Biochemist: The target is the bacterial ferric uptake regulation protein, Fur, a repressor that controls iron-uptake genes in response to iron. Its sequence, possibly one domain of the whole protein, is: MTRSKMPLSPGGEPELRSVGLKATLPRMQVLEIFRQSASRHLHAEDVFRLLAERRAEVGLATIYRVLSQLEAAGLLLRQTFESGKAVFELNEGPHHDHLICLQCGRVDEFSNDHIEALQHQVAQAHGYRLADHRLALYGHCGACSQLPPESPAQPEQARQPALQDNE
The binder is a minibinder of 80 residues, and its starting sequence is: SQKEINQALIEILFAITDKILAESDNYSVNQLYHKREEIWEIFDKLSAANGYPPENMKRADKILYRFFKILSEKEARLAQ

Folding the sequences together gives this model.
């Protein structure tokens, strides 16, 4: 187990202040996790594990509270895909859509101008002015799609945890 | 008062949650994730309105840890 120290960083304080949130230690620690994580999409459990690896003693309820506060303030985006397991990401950069692997739970981002145009055309044909959308495509990632479809006995009742590296 | 009503609702939510977790074998992994998210949203709204009383946060921490353990065990079983 690699011990890590929380970096001495100015990270998070200006962003928190800009949205009217005080720069508490848990808020700065959670924001730093999202900035440093190799994965852009994190579950609350991922944040908990990553903070524990950095020896930050933050309880699960505090993490959930902070995630909710950062989402409400617009610093994080929250999405609940079909699995019911909420995924969080920094609210920065252009809008994007998601590809979800049904086998391993990997989440990839994409953006496609042709899809955006079609979504506007559909909305306009029904008399809507499109303001926002959320698109999630479910399938099998490159690693998982190299496996043949499992026999009818393959369980599909529950999804694999997202971003598993040990399978 | 509204604070007393909110606290009574939080206590009811905790009781419902304890029952769900005691009967967790009756639910799929996906169902438990959905229930956890719904329960948290209700708790957070009510608790925020009351200023996040520390006793409620302590109970919520225990409940979330129970979810974490149960879900981890269920997911591990399915991965075998």
């Amino acid at each position: 187990m690699t011990r890590s120290k929380m970096p001495l960083s100015p990270g998070g304080e200006p962003e928190l202040r800009s949205v009217g949130l005080k720069a508490t230690l848990p808020r700065m620690q959670v924001l730093e996790i999202f900035r440093q994580s190799a994965s852009r999409h994190l579950h609350a459990e991922d944040v908990f594990r990553l903070l524990a690896e950095r020896r930050a003693e933050v309880g699960l309820a505090t993490i959930y509270r902070v995630l909710s506060q950062l989402e409400a303030a617009g610093l994080l985006l929250r999405q609940t895909f079909e699995s019911g397991k909420a995924v969080f990401e920094l609210n920065e950069g252009p809008h994007h859509d998601h590809l979800i692997c049904l086998q391993c739970g990997r989440v990839d981002e994409f953006s496609n101008d042709h899809i955006e145009a079609l979504q506007h055309q559909v909305a306009q044909a029904h008399g809507y002015r499109l303001a926002d959308h959320r698109l999630a495509l479910y399938g099998h990632c490159g690693a998982c799609s190299q496996l043949p479809p499992e026999s009818p006995a393959q369980p599909e009742q529950a999804r694999q945890p997202a971003l598993q590296d040990n399978e | 008062s509204q604070k007393e009503i909110n606290q009574a609702l939080i206590e009811i939510l905790f009781a419902i949650t304890d029952k769900i977790l005691a009967e967790s074998d009756n639910y799929s992994v996906n169902q438990l994730y959905h229930k956890r998210e719904e329960i948290w949203e209700i708790f957070d709204k009510l608790s925020a309105a009351n200023g996040y009383p520390p006793e409620n946060m302590k109970r919520a921490d225990k409940i979330l840890y129970r979810f974490f353990k149960i879900l981890s065990e269920k997911e591990a079983r399915l991965a075998q």
What does the site on the target look like?

Structural biologist: It is mostly helical. One target helix offers E45, F48 and R49, and another runs from L60 through Y64 and R65 to S68 and Q69. R78 on a strand and a loop from E82 to A86 complete it. So greasy patches around L60, A61 and Y64 sit among charged residues. The binder meets them with its helices 2 and 3 and the loop between. Every structure here is a computed model, and every verdict on binding is a computed prediction too, not a laboratory result.

Biochemist: Trial 1 makes N50->D in the binder's loop between helices 2 and 3. N50 has no steady contact with the target. What does the added negative charge do?

Structural biologist: The mutation is predicted to improve binding, so D50 joins the incumbent. D50 doesn't touch the target steadily either, and the only recorded change is that binder H34 no longer packs against target S83. The contacts don't explain the gain.

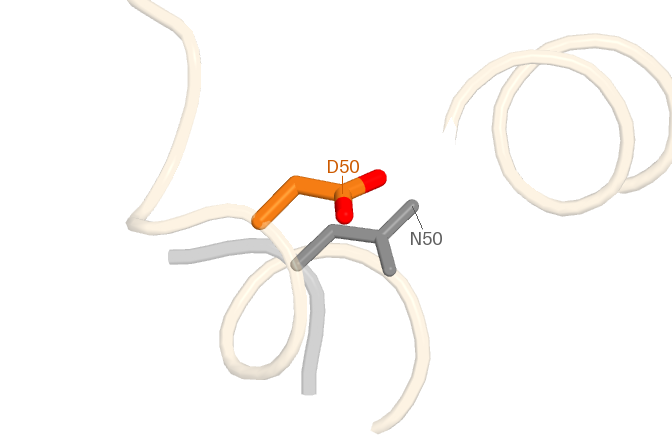
Close-up of N50->D, with the old side chain in gray and the new one in orange; no target residue is close enough to be drawn. Dashes in these pictures mark polar contacts in a single prediction; some don't hold up in repeat predictions, and the text doesn't count them.

Biochemist: Trial 2 takes that incumbent and makes Y33->H on helix 2. Y33 lies against G84 and K85 in the target's loop and hydrogen-bonds to K85. How does histidine fare?

Structural biologist: It is predicted to impair binding greatly, so Y33 stays. H33 still packs against G84 and K85 but loses the hydrogen bond. Nearby, the binder's R36 stops packing on target Y64, and W40 loses its hydrogen bond to S68, while E37 gains one to Y64. The smaller ring may simply hold this loop less well, though the neighbors' changes could matter as much.

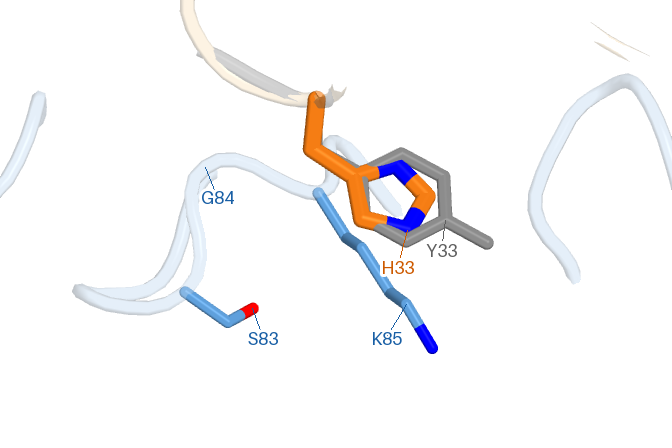
Close-up of Y33->H, with the old binder laid onto the new pose and target residues S83, G84 and K85 drawn.

Biochemist: Trial 3 combines three mutations on the incumbent: D44->K on helix 2, near target S68, and F68->W and S72->E on helix 3. F68 packs on E45 and R49, and S72 sits at the edge of R49.

Structural biologist: Together they are predicted to improve binding, and all three are carried forward. W68 keeps E45 and R49 and adds F48, which suits a larger aromatic ring beside a greasy residue. K44 and E72 remain at the margins, as their predecessors were, and binder Y65 loses its packing on L60. The broader contact of W68 is a plausible reason, but the trial can't divide the credit among the three.

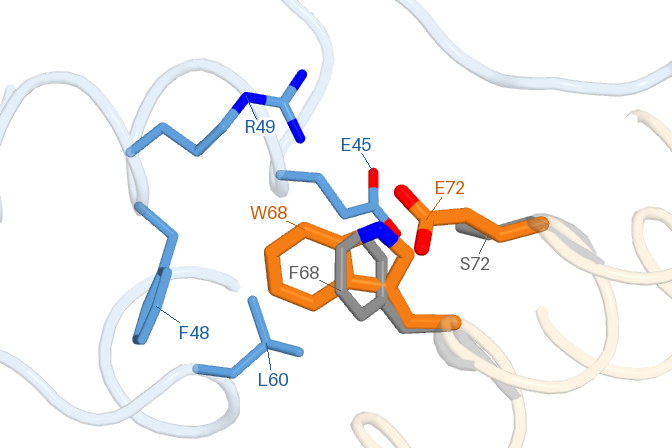
Close-up of F68->W and S72->E, with the old binder laid onto the new pose and target residues E45, F48, R49 and L60 drawn.

Biochemist: Trial 4 also brings three: E37->W on helix 2, M57->Q at the start of helix 3, and L78->Y near the binder's C-terminus. E37 forms a salt bridge with target R78, M57 packs on A61 and R65, and L78 has no steady contact.

Structural biologist: Binding is predicted to be greatly impaired, and the incumbent stands. W37 packs on Y64 but gives up the salt bridge, leaving R78 without that partner. Q57 makes only marginal contact with A61, T62 and R65, and Y78 still reaches nothing. The lost charge pairing and the weaker greasy contact are both candidate causes; the trial doesn't separate them.

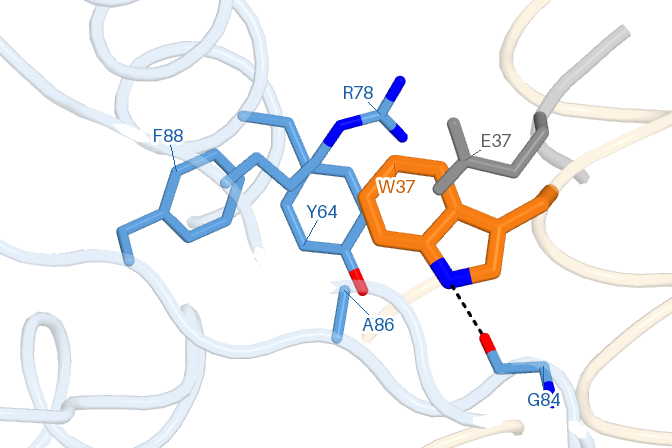
Close-up of E37->W, with target residues Y64, R78, G84, A86 and F88 drawn.

Biochemist: Trial 5 returns to M57 alone, with M57->D. That puts a negative charge near target R65.

Structural biologist: The mutation is predicted to impair binding, so M57 remains. The expected salt bridge to R65 does form, but the methionine's packing on A61 and R65 goes. Elsewhere, Y33 and W40 lose their hydrogen bonds to K85 and S68, and Y52 no longer packs on R65. The new charge pair apparently doesn't repay the lost greasy contact and those side effects.

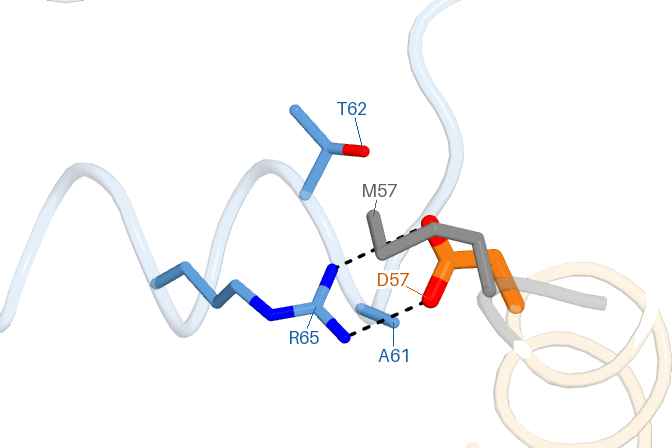
Close-up of M57->D, with target residues A61, T62 and R65 drawn.

Biochemist: Trial 6 makes A79->G, next to the binder's C-terminal residue. A79 has no steady contact with the target.

Structural biologist: Predicted binding is about unchanged, and the incumbent keeps A79. G79 comes just within reach of target Q103, no more. With so little contact before or after, a neutral result is unsurprising.

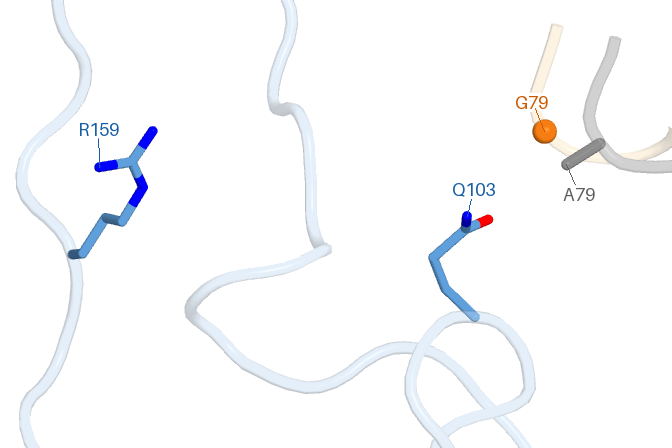
Close-up of A79->G, with target residues Q103 and R159 drawn.

Biochemist: Trial 7 tries Y33->H again, now on an incumbent that carries K44, D50, W68 and E72.

Structural biologist: This time the mutation is predicted to improve binding, and H33 enters the incumbent. Locally the change is the same as before: packing on G84 and K85 stays, and the hydrogen bond to K85 goes. But no disturbance at R36 or W40 accompanies it now. That suggests the earlier penalty came from the surroundings rather than from histidine itself, though the contacts don't show why this version should beat tyrosine.

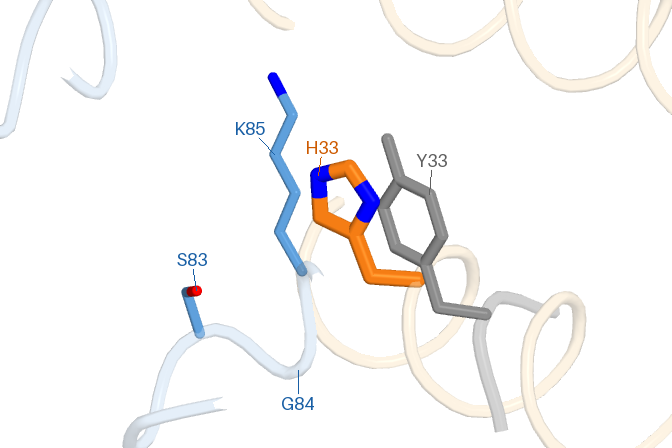
Close-up of Y33->H in the newer background, with target residues S83, G84 and K85 drawn.

Biochemist: Trial 8 trims a side chain on helix 3, Y65->A. In the incumbent, Y65 only grazes target L60.

Structural biologist: Predicted binding is about the same, so the incumbent is kept. A65 grazes L60 just as lightly. There are small gains elsewhere: H34 bonds to the backbone of E82, W68 packs on L60, and E72 pairs with R49. They bring no net improvement. The large tyrosine ring seems to contribute little here.

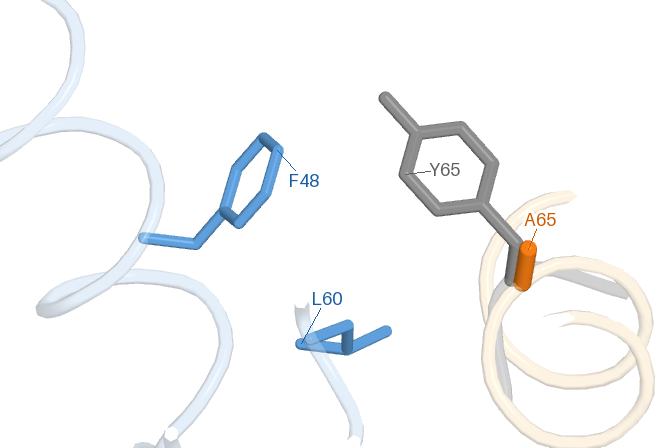
Close-up of Y65->A, with target residues F48 and L60 drawn.

Biochemist: Trial 9 makes H34->Q on helix 2, where H34 packs on G84 in the target's loop.

Structural biologist: It is predicted to impair binding, and H34 stays. Q34 has only slight contact with E82 and G84. Glutamine is polar too but lacks the flat aromatic ring, which may be what rests well on the glycine.

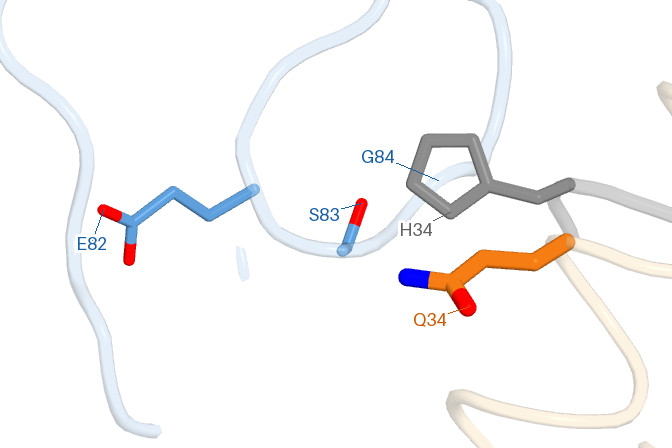
Close-up of H34->Q, with target residues E82, S83 and G84 drawn.

Biochemist: Trial 10 turns to the greasy center of helix 3 with L64->M. L64 packs on L60, A61 and Y64.

Structural biologist: The prediction is impaired binding, so leucine is retained. M64 still packs on L60 and Y64 but loses A61. Both side chains are greasy, so the difference probably lies in shape and fit.

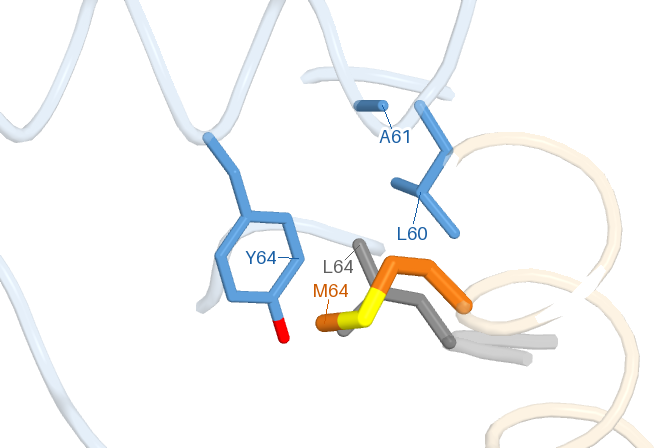
Close-up of L64->M, with target residues L60, A61 and Y64 drawn.

Biochemist: Trial 11 makes D61->Q on helix 3. The side chain of D61 hydrogen-bonds to the backbone of target L60 and A61.

Structural biologist: Binding is predicted to be greatly impaired, and D61 stays. The model places the variant too uncertainly for its contacts to be read. Glutamine is longer and uncharged, so it may not replace aspartate's bonds to the backbone.

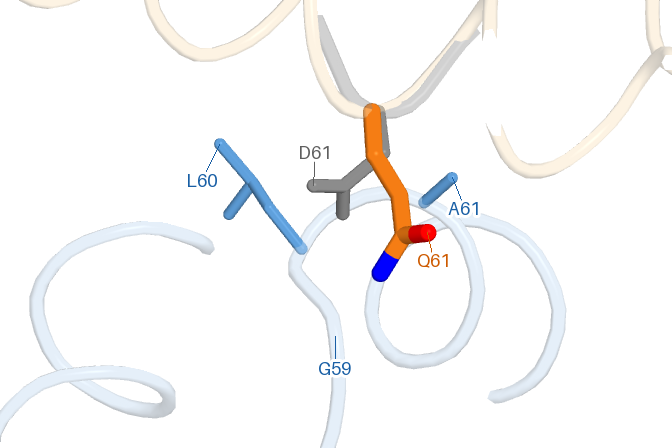
Close-up of D61->Q, with the variant laid onto the earlier design's pose and target residues G59, L60 and A61 drawn.

Biochemist: Trial 12 goes far from the site, to L9->K on helix 1, where neither residue has a steady target contact.

Structural biologist: Even so, the mutation is predicted to impair binding greatly, and L9 is kept. R36 loses its hydrogen bond to Y64, and W40 loses its bond to S68. A charge in place of a greasy side chain may upset the binder's own packing, but the target contacts alone can't establish that.

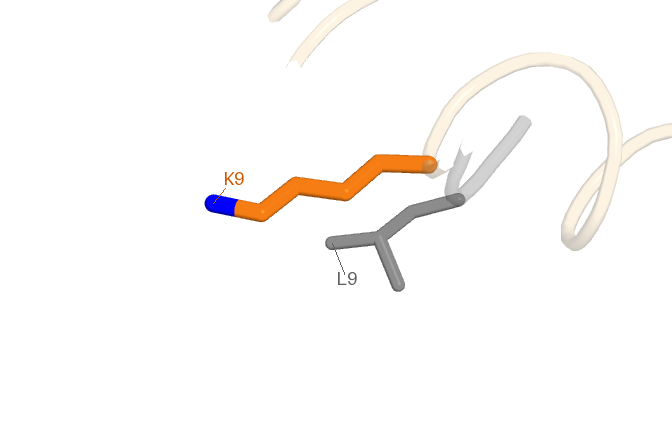
Close-up of L9->K; no target residue is close enough to be drawn.

Biochemist: Trial 13 revisits L64, this time with L64->T, which is smaller and more polar.

Structural biologist: It is predicted to impair binding greatly, so L64 holds its place. T64 packs on L60 and gains a hydrogen bond to the backbone of A61, but it loses the packing on A61 and Y64. One polar contact seems a poor exchange for greasy surface here.

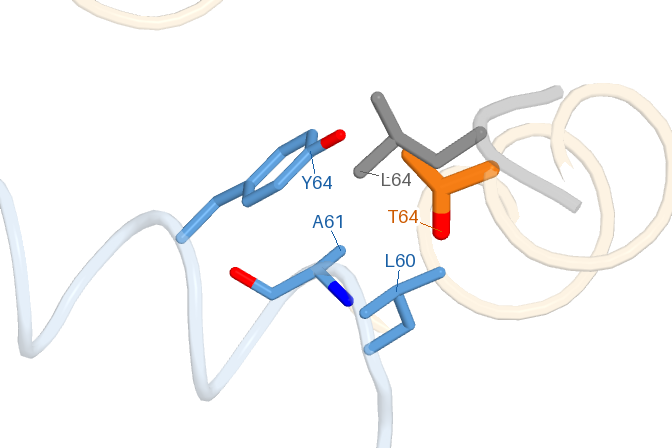
Close-up of L64->T, with target residues L60, A61 and Y64 drawn.

Biochemist: Trial 14 swaps one positive charge for another, R36->K on helix 2. R36 forms a salt bridge with target E45 and a hydrogen bond to Y64.

Structural biologist: The mutation is predicted to impair binding greatly, and arginine stays. K36 keeps the salt bridge but not the bond to Y64. The whole pose also shifts: N30 leaves S83, and W40 trades R65 for L67. Charge alone, then, doesn't appear to be enough at this position.

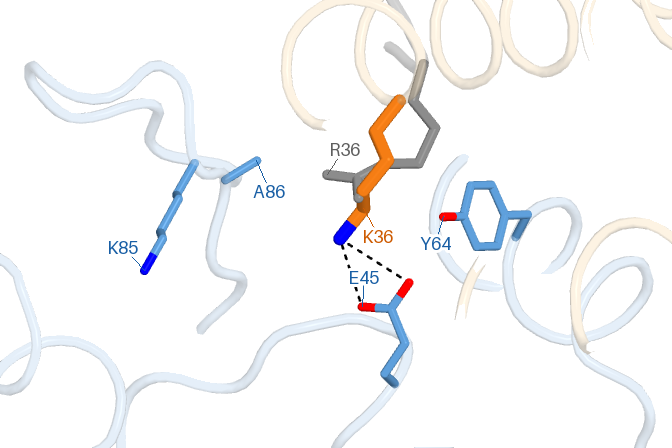
Close-up of R36->K, with target residues E45, Y64, K85 and A86 drawn.

Biochemist: Trial 15 makes A60->P on helix 3, where A60 lies at the margin of target A61.

Structural biologist: Greatly impaired binding is the prediction, and A60 remains. P60 touches A61 as lightly as before, but the pose shifts, and both W40 and Y52 lose their packing on R65. Proline fits poorly within a helix, so a disturbed helix 3 is a likely cause.

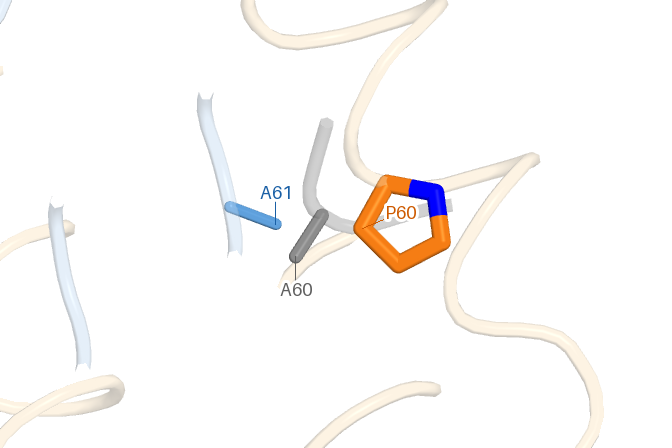
Close-up of A60->P, with target residue A61 drawn.

Biochemist: Trial 16 makes L64->I, a change that keeps both the size and the greasy character.

Structural biologist: It is still predicted to impair binding greatly, and the incumbent is unchanged. The variant's placement is too uncertain to compare contacts. Since isoleucine differs from leucine mainly in where it branches, shape may matter here as well as greasiness.

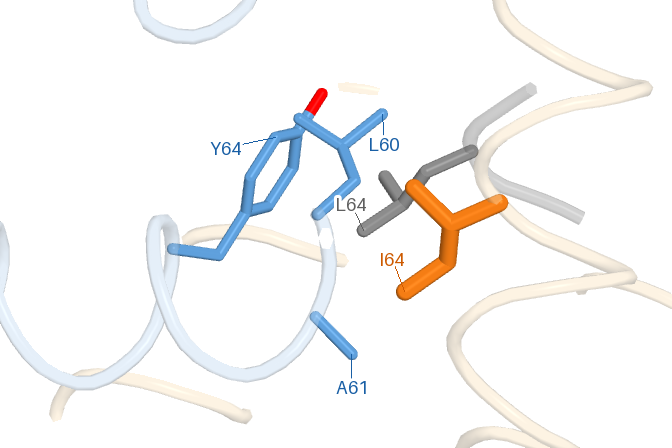
Close-up of L64->I, with target residues L60, A61 and Y64 drawn.

Biochemist: Trial 17 combines H34->Q, K44->D and W68->S. In the incumbent, H34 packs on G84, K44 lies near S68, and W68 packs on E45 and F48.

Structural biologist: Together they are predicted to impair binding greatly, so none is adopted. Again the pose is too uncertain to read. H34->Q was already unfavorable alone; serine would also remove a large aromatic surface, but the shares of W68->S and K44->D remain unknown.

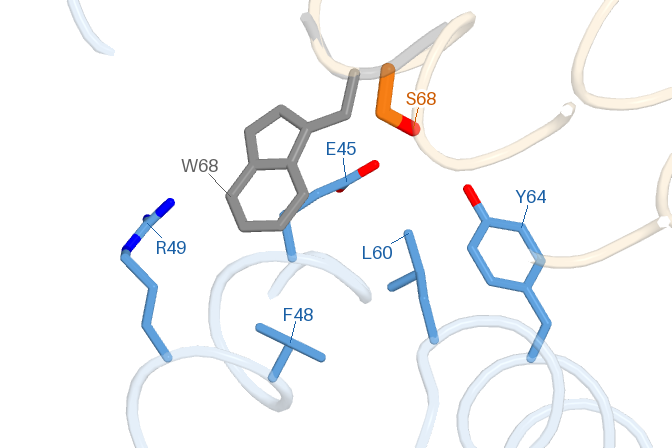
Close-up of W68->S, with the variant laid onto the earlier design's pose and target residues E45, F48, R49, L60 and Y64 drawn.

Biochemist: Which design ends up best?

Structural biologist: The incumbent from trial 7, carrying Y33->H, D44->K, N50->D, F68->W and S72->E. It is predicted to bind far better than the start. Its sequence is: SQKEINQALIEILFAITDKILAESDNYSVNQLHHKREEIWEIFKKLSAADGYPPENMKRADKILYRFWKILEEKEARLAQ

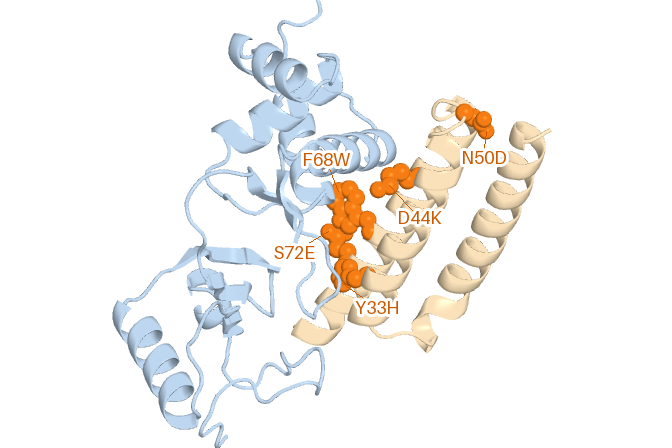
The whole final complex, with the target in pale blue, the binder in pale orange and the side chains that differ from the start as orange spheres.

Biochemist: So what does this target want from a binder?

Structural biologist: The predictions favor a greasy center on helix 3. Leucine at 64 beats methionine, threonine and isoleucine against L60, A61 and Y64, and methionine at 57 beats aspartate beside A61 and R65. D61 should stay, to bond with the backbone of L60 and A61. A broad aromatic at 68 looks favorable over E45 and F48, though its evidence comes only from combined mutations.

On helix 2, they favor arginine at 36, which serves both E45 and Y64, and histidine at 34 against G84. Histidine at 33 is favored only in the later background. Glutamate at 37 pairs with R78, but its replacement was tested only in company. W40, packed on Y64 and R65, was never mutated; its bond to S68 disappears in several of the poor variants, so it deserves protection.

What to avoid is trading greasy contact for a lone polar one, putting proline in helix 3, or assuming that residues away from the target are free to change. L9->K is costly and N50->D helpful, both without steady contact, while positions 65 and 79 tolerate the small residues tried.